# Redesigning a nanobody against a transglycosylase SLT domain protein

The target is a transglycosylase SLT domain-containing protein from Betaproteobacteria.

Target sequence: MTLTHMLGVPAVGAASIYPPVPPAYRNAARRHGVPAALLYAVALQESVLQLRGQRLPYPWTLNVEGRAERHPTYGAAVERLSALLDRSVRRVDCGALQVCWKYHAGKLGTPVLALNPWRNIDVGAAVLRERHDETPDWFVAAGRYHAPSNPERAERYARRVFARLARIRHV

Starting nanobody, numbered sequentially like the target: QVQLQESGGGLVQAGGSLRLSCAASGSISSSSAMGWYRQAPGKQREFVAISVGRFTEYAGSVKGRFTISRDNAKNTVYLQMNSLEPEDTAVYYCNVFQDLGNYWGQGTQVTVSA

Folding the sequences together gives this model.
């Protein structure tokens, strides 16, 4: 229990700093039976970038064997991912939801589809749903989205995701 | 901001062909995406085809029958639809992703009769 809770004063820093959950996230969340705000918080945790005064998930994001890359356009990101796959580099996290090609190539399909913002969000929602089906607790599922084999990293990741979730503006 | 205008929809018998066009109001970079989605009554909007740079992709249900092409000088994307089936009946929407903007047209109705 924080000092704020003992005094009955809400945490002021919990006020929103992220815009309301966009329609693409709400729609994907509905299709897969996951909480929309949680899905958006995962995207923010994975790929947030400051763009024109807002903090938003960035769709042209790759992580190549641990090295972050942000590409200026859809086509540039697709060219890069295609080139990596041609060279058999498979440990690449793709898109706003940072879905790893090595483990989810079947869901991702092709470089174009993997980096399509609608498709990437949908695949991220499917992965998050699978984590909850494995352990029906959304805090645990969020942690396992990032670190399914490392409970300590999973817990730290989940705490960061839920901190972002608390700062999403409600419409 | 990008405005999109679809054209070329209509009524056609099964086995027939239609060509859809979508013109953008401004310059569209070749490294941006232009594509087509469709929505049948009571169903969710579904992917049909997309063009990004040198790459094209198709939904499995239309591959081999539909061809996407672009005229970048005219900022226009086309969908050539051959061997149409009644299941292709839907409102077809043009879509552009450019500069983190996601733009949609108003849609054009395609109806395929038996």
């Amino acid at each position: 229990m924080t000092l704020t809770h003992m005094l009955g004063v809400p945490a002021v820093g919990a006020a929103s700093i992220y815009p309301p959950v966009p329609p693409a996230y709400r729609n994907a969340a509905r299709r897969h039976g996951v909480p929309a705000a949680l899905l958006y918080a995962v995207a923010l945790q994975e790929s947030v970038l400051q763009l024109r005064g807002q903090r938003l998930p960035y769709p042209w994001t790759l992580n190549v064997e641990g090295r972050a890359e942000r590409h200026p356009t859809y086509g540039a990101a697709v060219e890069r991912l295609s080139a990596l796959l041609d060279r058999s580099v498979r440990r690449v996290d793709c898109g706003a939801l940072q879905v790893c090609w090595k483990y989810h190539a079947g869901k991702l399909g092709t470089p174009v589809l993997a980096l399509n913002p609608w498709r990437n969000i949908d695949v991220g929602a499917a992965v998050l749903r699978e984590r909850h089906d494995e352990t029906p607790d959304w805090f645990v599922a969020a942690g396992r989205y990032h670190a399914p084999s490392n409970p300590e990293r999973a817990e730290r990741y989940a705490r960061r995701v839920f901190a972002r979730l608390a700062r999403i503006r409600h419409v | 901001q990008v405005q999109l205008q679809e054209s070329g929809g209509g009524l056609v018998q099964a086995g027939g062909s239609l060509r859809l066009s979508c013109a953008a109001s401004g310059s569209i970079s070749s490294s941006s995406a232009m594509g087509w989605y469709r929505q049948a009554p009571g169903k969710q909007r579904e992917f049909v085809a997309i063009s990004v740079g040198r790459f094209t992709e198709y939904a499995g249900s239309v591959k081999g029958r539909f061809t996407i092409s672009r005229d970048n000088a005219k900022n226009t994307v086309y969908l050539q639809m051959n061997s149409l089936e009644p299941e292709d009946t839907a409102v077809y929407y043009c879509n552009v992703f450019q500069d983190l903007g996601n733009y949609w047209g108003q849609g054009t109705q395609v109806t395929v009769s038996a």

All structures and binding outcomes here are computed predictions, and none comes from an assay.

## Round 1: Phe55Val and Leu100Thr

The binder's Phe55, in CDR2, packs against target Val78, Glu79, Ser82 and Val112, while Leu100, in CDR3, rests on target Leu51, Tyr58, Pro59 and Trp60. Under Phe55Val and Leu100Thr, predicted affinity moves sharply downward, and the starting design remains the running best.

The variant has no reliable placement on the target. Both replacements are shorter and β-branched, so they probably give up hydrophobic burial in two separate patches, though we cannot divide the loss between them.

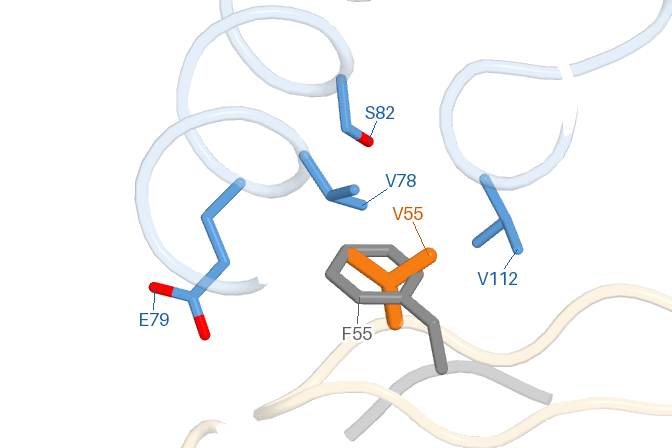
Phe55Val beside target Val78, Glu79, Ser82 and Val112, with the old side chain gray, the new one orange and the target's residues blue. The close-ups each come from a single predicted structure, whose polar contacts are dashed; only those that persist from model to model count as bonds in the text.

## Round 2: Ser31Gly, Asp99Gly and Asn102Gly

In the binder's CDR1, Ser31 hydrogen-bonds to target Thr73 and makes a backbone-to-backbone hydrogen bond with target Gly75. In CDR3, Asp99 has no consistent partner and Asn102 only grazes target Trp118. When it comes to Ser31Gly, Asp99Gly and Asn102Gly, predicted binding gets better, and all three enter the running best.

Gly31 loses the Thr73 bond but keeps the backbone one. Gly99 gains a backbone hydrogen bond to target Trp60, and Gly102 has no lasting contact. Shedding polar side chains may let CDR3 settle closer, but no single change can take the credit.

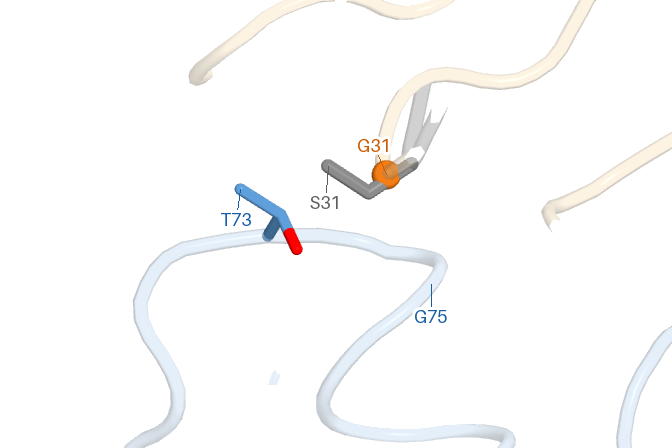
Ser31Gly next to target Thr73 and Gly75.

## Round 3: Ala33Gly and Gly53Leu

Here we examine Ala33Gly in CDR1 and Gly53Leu in CDR2. The binder's Ala33 packs on target Tyr74, and Gly53 makes no regular contact. Modelled binding is enhanced by the pair, which is carried forward.

Gly33 now just brushes Tyr74, Leu53 lies against Gly75 and Glu79 on the same target helix, and the binder's Phe97 picks up target Asn116. The gain could come from the leucine's added surface or from extra room around the tyrosine ring.

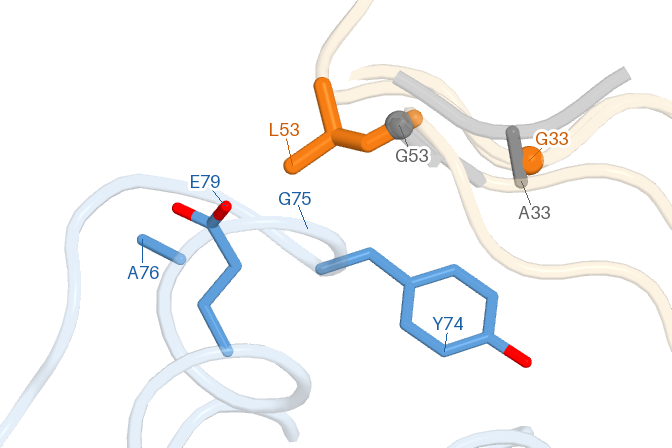
Gly53Leu and Ala33Gly around target Tyr74, Gly75, Ala76 and Glu79.

## Round 4: Gly31Ser and Leu53Gly

The binder's Gly31 holds target Gly75 through the backbone, and Leu53 covers Gly75 and Glu79. With Gly31Ser and Leu53Gly, both returns to the starting residue, predicted affinity hardly moves. The running best stays.

Ser31 keeps the backbone bond and packs on target Thr73. Gly53 loses the leucine's contacts, while the neighbouring Arg54 packs on target Glu79 and may compensate. The leucine looks dispensable, which hints that Gly33 matters more in round 3.

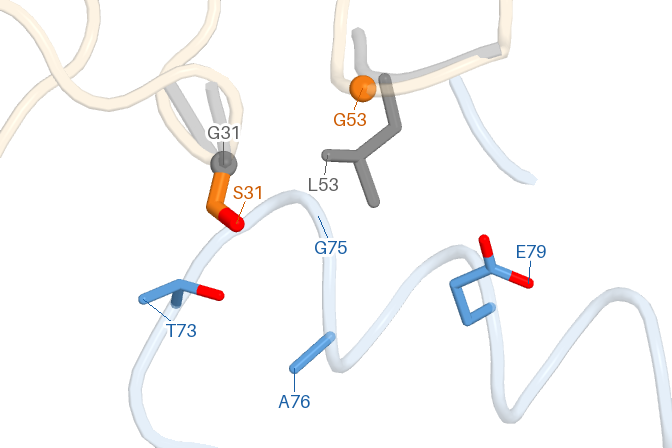
Gly31Ser and Leu53Gly near target Thr73, Gly75, Ala76 and Glu79.

## Round 5: Gly31Tyr

Gly31Tyr puts a large ring where the binder has only its backbone bond to target Gly75. Computed binding stays about where it was, and the running best keeps glycine.

Tyr31 preserves the bond and spreads over target Thr73, Gly75 and Ala76, while the binder's Val52 reaches target Val112. These extra contacts bring no clear benefit, perhaps because the ring lies on an exposed edge.

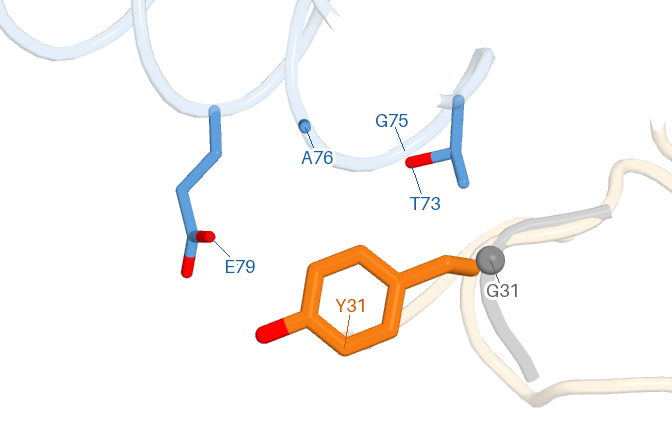
Gly31Tyr alongside target Thr73, Gly75, Ala76 and Glu79.

## Round 6: Gly33Val

Next comes Gly33Val, at a binder residue that lightly touches target Tyr74. Predicted binding is greatly diminished by it, so Gly33 stays.

No trustworthy complex emerges. Alanine fits here in the starting design, so I infer that there is room for a methyl group at most, and that valine's branch crowds the tyrosine or distorts CDR1.

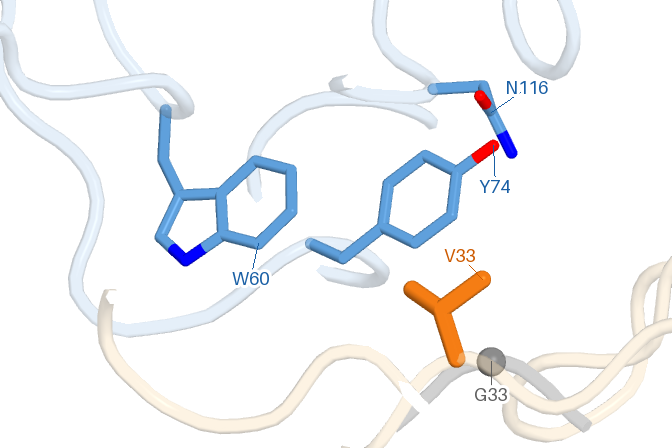
Gly33Val with target Trp60, Tyr74 and Asn116.

## Round 7: Val52Ser

The binder's Val52, in CDR2, packs against target Tyr74. Under Val52Ser, predicted affinity falls steeply, and the change is dropped.

Ser52 still touches the tyrosine, but the binder's Glu57 loses its hydrogen bond to target Thr110 and Phe97 comes off Tyr74. A small hydroxyl side chain is probably a poor substitute for valine's methyl groups against that ring, and the more distant losses suggest that valine helps seat the whole binder.

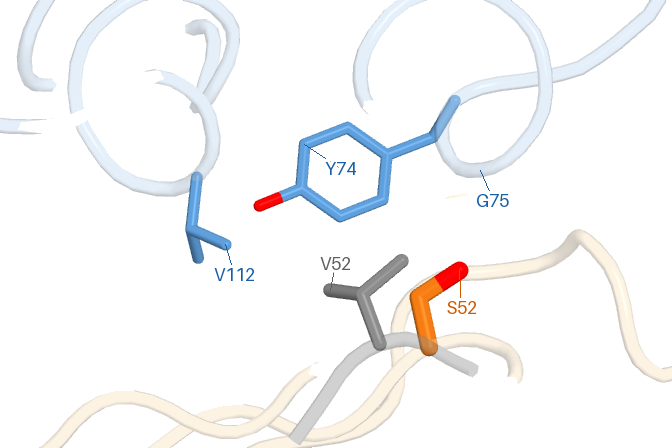
Val52Ser among target Tyr74, Gly75 and Val112.

## Round 8: Gly31Ala and Gly102Arg

The binder's Gly31 has its backbone bond to target Gly75, and Gly102 now skims target Trp118. With Gly31Ala and Gly102Arg, modelled binding gets much worse, and neither is kept.

Ala31 retains the bond and packs on target Thr73, and Val52 gains target Val112. Arg102 makes only glancing contact with target Ala24, Pro117 and Trp118. Since position 31 accepts even tyrosine, I suspect the arginine, a long, charged residue with no acidic partner here, although the contacts do not explain so large a drop.

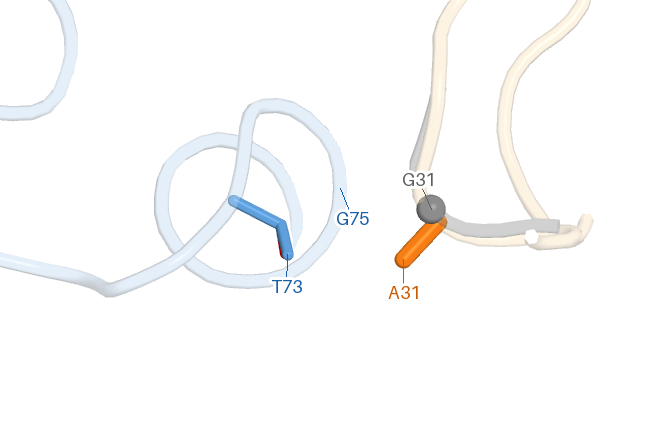
Gly31Ala next to target Thr73 and Gly75.

## Round 9: Gly31Leu and Phe97Ala

Here Gly31Leu, at the backbone link to target Gly75, is paired with Phe97Ala in CDR3, where the binder's ring packs on target Tyr74, Asn116, Pro117 and Trp118. Predicted binding is essentially unaffected, and the running best stands.

Leu31 keeps the link and packs on target Thr73 and Gly75, while Ala97 retains Tyr74 and Trp118. The binder's Gln44 gains a hydrogen bond to target Arg31, but Phe55 leaves target Glu79 and Leu100 leaves target Pro59. Either the ring contributes less than its contacts suggest, or the gains offset its removal.

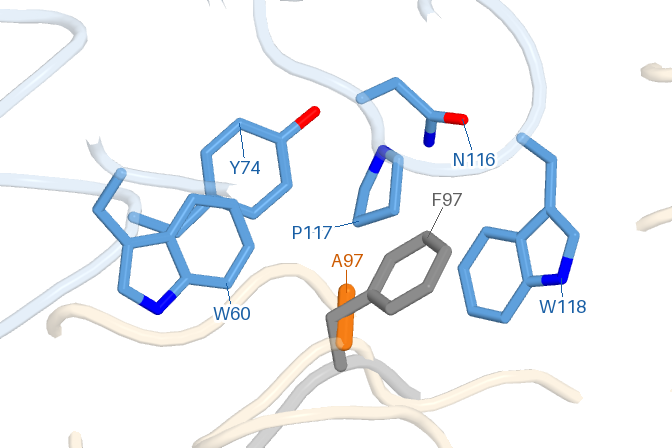
Phe97Ala surrounded by target Trp60, Tyr74, Asn116, Pro117 and Trp118.

## Round 10: Gly31Ser and Leu53Lys

The binder's Gly31 and Leu53 both meet target Gly75, and the leucine also touches Glu79. Under Gly31Ser and Leu53Lys, computed affinity barely shifts, so neither is adopted.

Ser31 keeps the backbone bond and adds target Thr73, and Val52 again reaches target Val112. Lys53 maintains the leucine's packing and forms a salt bridge with Glu79. Exposed ion pairs often yield little more than the cost of displacing water, which may be the case here.

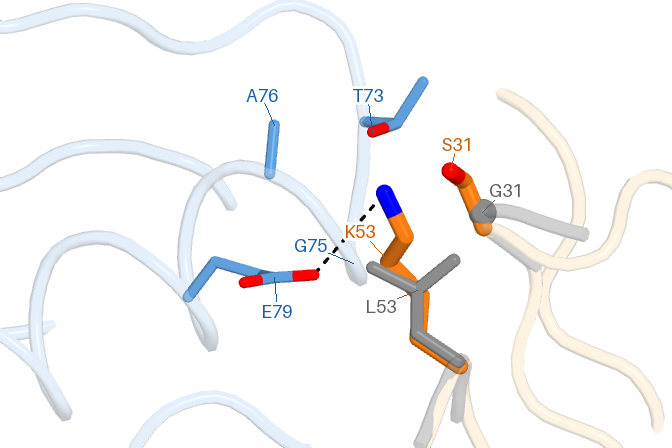
Leu53Lys and Gly31Ser near target Thr73, Gly75, Ala76 and Glu79.

## Round 11: Gly31Ser

Gly31Ser now comes alone, at the binder's backbone bond to target Gly75. Predicted binding stays much as it was, and glycine remains.

The bond persists, Ser31 packs on target Thr73, and Val52 touches target Val112. With serine neutral by itself, the position 53 changes in rounds 4 and 10 are probably neutral too, and the gain in round 2 more likely comes from CDR3.

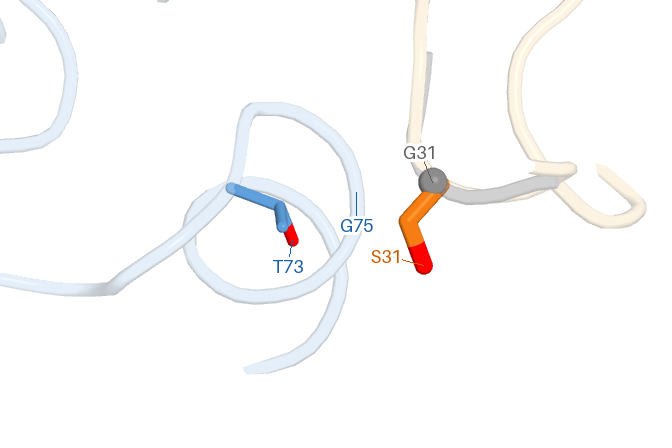
Gly31Ser beside target Thr73 and Gly75.

## Round 12: Leu100Pro

Here we look at Leu100Pro, where the binder's leucine packs on target Leu51, Tyr58 and Pro59. Modelled binding is enhanced, and this becomes the running best.

Pro100 keeps Leu51 and trades the other partners for Leu56, so it sits on the target's strand leucines. The framework's Arg45 also comes to pack on target Trp118. Proline offers a compact nonpolar surface and restricts the backbone, which plausibly steadies a CDR3 made flexible by Gly99 and Gly102.

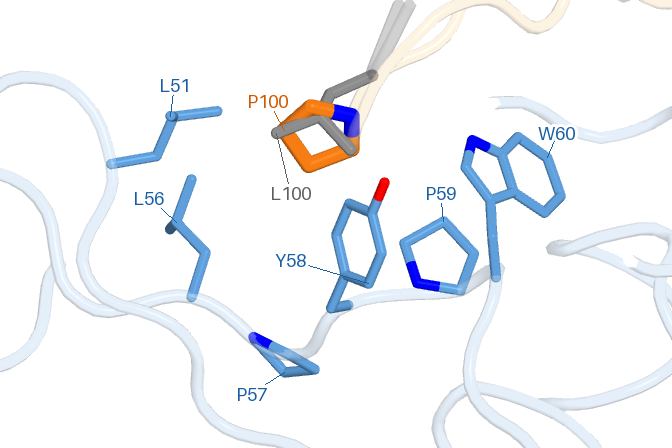
Leu100Pro against target Leu51, Leu56, Pro57, Tyr58, Pro59 and Trp60.

## Round 13: Ser29Asp and Phe97Ala

The binder's Ser29, in CDR1, scarcely reaches target Thr73, while Phe97 now packs on target Trp60, Tyr74, Pro117 and Trp118. Under Ser29Asp and Phe97Ala, predicted affinity is nearly level, and the running best is unchanged.

Asp29 stays marginal, and Ala97 again holds Tyr74 and Trp118. The binder's Asn95 moves against Trp118 as Tyr37 and Arg45 lose their packing on it. Alanine is now tolerated at 97 in two different combinations, so the ring seems optional.

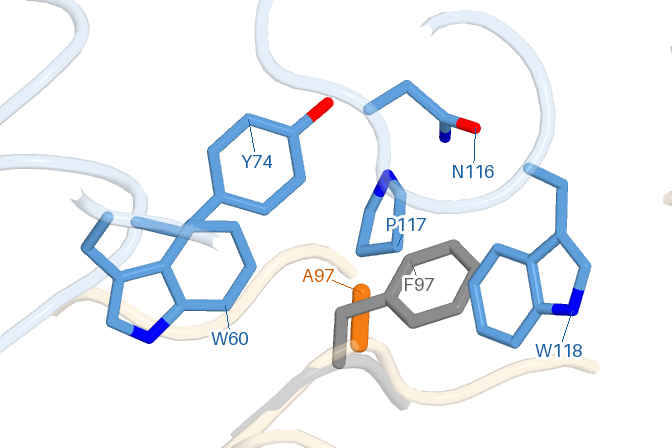
Phe97Ala with target Trp60, Tyr74, Asn116, Pro117 and Trp118.

## Round 14: Leu53Arg

The binder's Leu53 lies on target Gly75 and Glu79. As for Leu53Arg, predicted binding stays about the same, and leucine is retained.

Arg53 packs on Gly75 without forming a salt bridge to the glutamate. Glycine, leucine, lysine and arginine all fare similarly, as one would expect of a position on the rim of the interface.

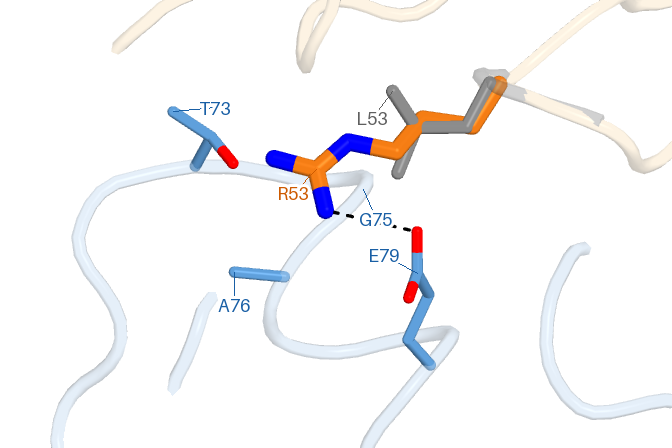
Leu53Arg near target Thr73, Gly75, Ala76 and Glu79.

## Round 15: Gly33Ala and Glu57Asp

Here Gly33Ala comes with Glu57Asp. The binder's Gly33 grazes target Tyr74, and Glu57, in CDR2, hydrogen-bonds to target Thr110 while packing on Thr110, Val112 and Leu113. Computed binding is diminished by the pair, and both are discarded.

Ala33 packs on Tyr74, and Asp57 keeps all the glutamate's partners. Elsewhere, Val52 gains target Val112, Asn95 gains Trp118 and Gly99 bonds to Trp60, while Arg45 loses Trp118 and Pro100 loses Leu56. The added methyl or the shorter acid may nudge the binder into a poorer position, but the contacts do not settle which.

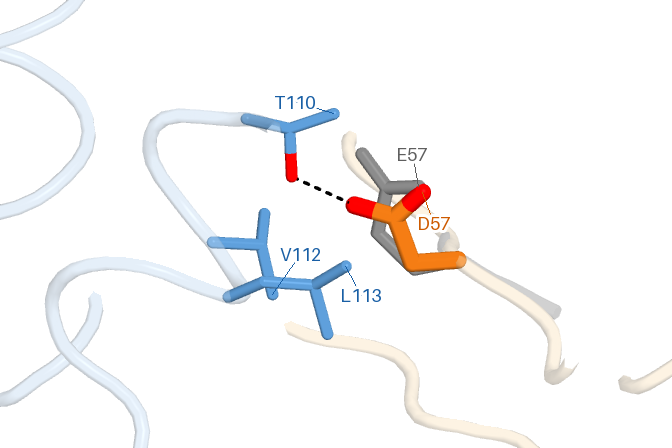
Glu57Asp beside target Thr110, Val112 and Leu113.

## Round 16: Gly33Arg, Phe55Ile and Pro100Gly

The binder's Gly33 sits by target Tyr74, Phe55 covers target Val78, Glu79, Ser82 and Val112, and Pro100 rests on target Leu51 and Leu56. Under Gly33Arg, Phe55Ile and Pro100Gly, predicted affinity moves far downward, leaving the running best in place.

The modelled binder finds no convincing way to dock. Arginine may overfill position 33, isoleucine lacks the flat face of phenylalanine, and glycine gives up both the packing and the stiffness of proline. Any of these could be responsible.

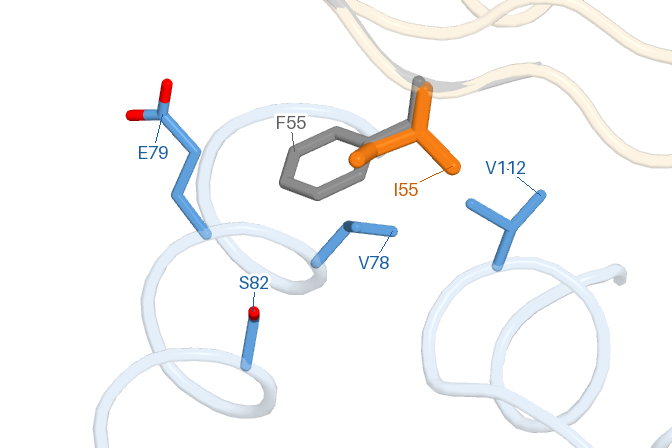
Phe55Ile, laid onto the earlier design's pose, with target Val78, Glu79, Ser82 and Val112.

## Round 17: Glu57Asp, Gly99Asp and Pro100Leu

The binder's Glu57 engages target Thr110, Val112 and Leu113, Gly99 brushes target Pro59 and Trp60, and Pro100 packs on target Leu51 and Leu56. When it comes to Glu57Asp, Gly99Asp and Pro100Leu, predicted binding gets worse, and none is carried forward.

Asp57 again preserves the contacts, Asp99 remains peripheral, and Leu100 packs on target Leu56, Tyr58 and Pro59. Val52 gains target Val112. Undoing the proline of round 12 could account for the loss, so the cost of either aspartate remains uncertain.

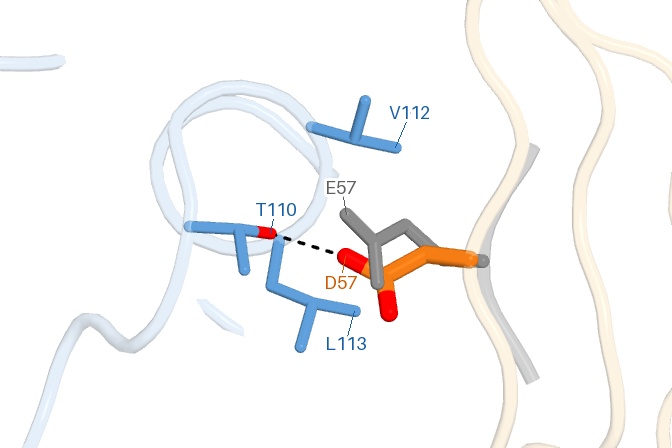
Glu57Asp with target Thr110, Val112 and Leu113.

## Round 18: Glu57Lys and Gly99Ile

Here we examine Glu57Lys and Gly99Ile. The binder's Glu57 bonds to target Thr110 and packs on it, Val112 and Leu113, while Gly99 lightly touches target Pro59 and Trp60. Modelled binding is diminished, and the running best holds.

Lys57 still packs on Thr110 and Val112 but loses Leu113 and the hydrogen bond. Ile99 reaches target Tyr58, Trp60 and Pro72, while Phe55 slips off target Glu79 and Ser82 and Pro100 off Leu56. Either the charge reversal or the new bulk could be shifting the binder.

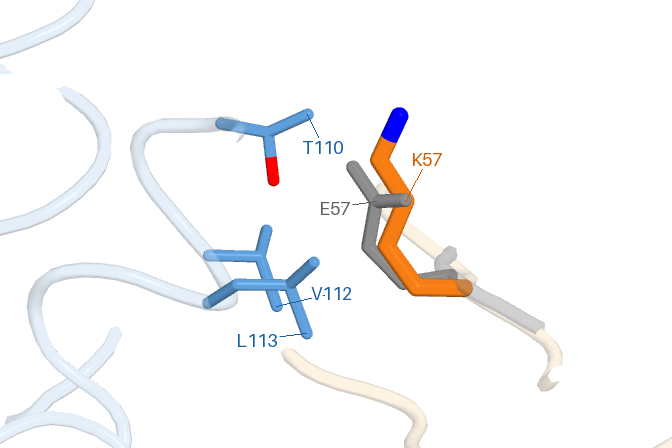
Glu57Lys beside target Thr110, Val112 and Leu113.

## What the predictions favor

The overall best is the round 12 design, carrying Ser31Gly, Ala33Gly, Gly53Leu, Asp99Gly, Leu100Pro and Asn102Gly. It is predicted to bind far better than the starting nanobody, with a confidently modelled interface.

Final sequence: QVQLQESGGGLVQAGGSLRLSCAASGSISSGSGMGWYRQAPGKQREFVAISVLRFTEYAGSVKGRFTISRDNAKNTVYLQMNSLEPEDTAVYYCNVFQGPGGYWGQGTQVTVSA

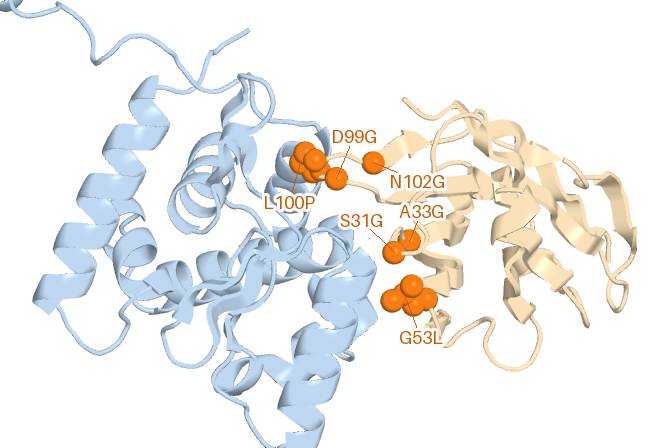
The whole final complex, with the target pale blue, the binder pale orange and the side chains that differ from the start as orange spheres.

Around target Tyr74, the predictions favor nonpolar packing from the binder's Ile50 and Val52, with glycine leaving room at 33. Valine at 33 and serine at 52 are the clearest things to avoid, since each alone causes a large predicted loss.

They also favor keeping the aromatic Phe55 over target Val78, Glu79, Ser82 and Val112, and Glu57 bonded to target Thr110. Every design that replaces either fares worse, though always in company with other changes.

In CDR3, the preference is for proline at 100, against target Leu51 and Leu56, with glycines at 99 and 102. Arginine at 102 looks particularly risky. The framework completes the modelled interface, with Tyr37 bonded to target Asn116, Gln44 to target Arg31, Phe47 on target Leu113, and Tyr37, Arg45 and Trp104 on target Trp118, although none of these binder residues is varied here.

The binder's position 31 keeps its backbone bond to target Gly75 with every side chain tried, and positions 53 and 97 also appear permissive. Extra contacts at 31 or 53 bring no clear predicted gain, so the better prospect is a close fit around Tyr74 and a compact, restrained CDR3.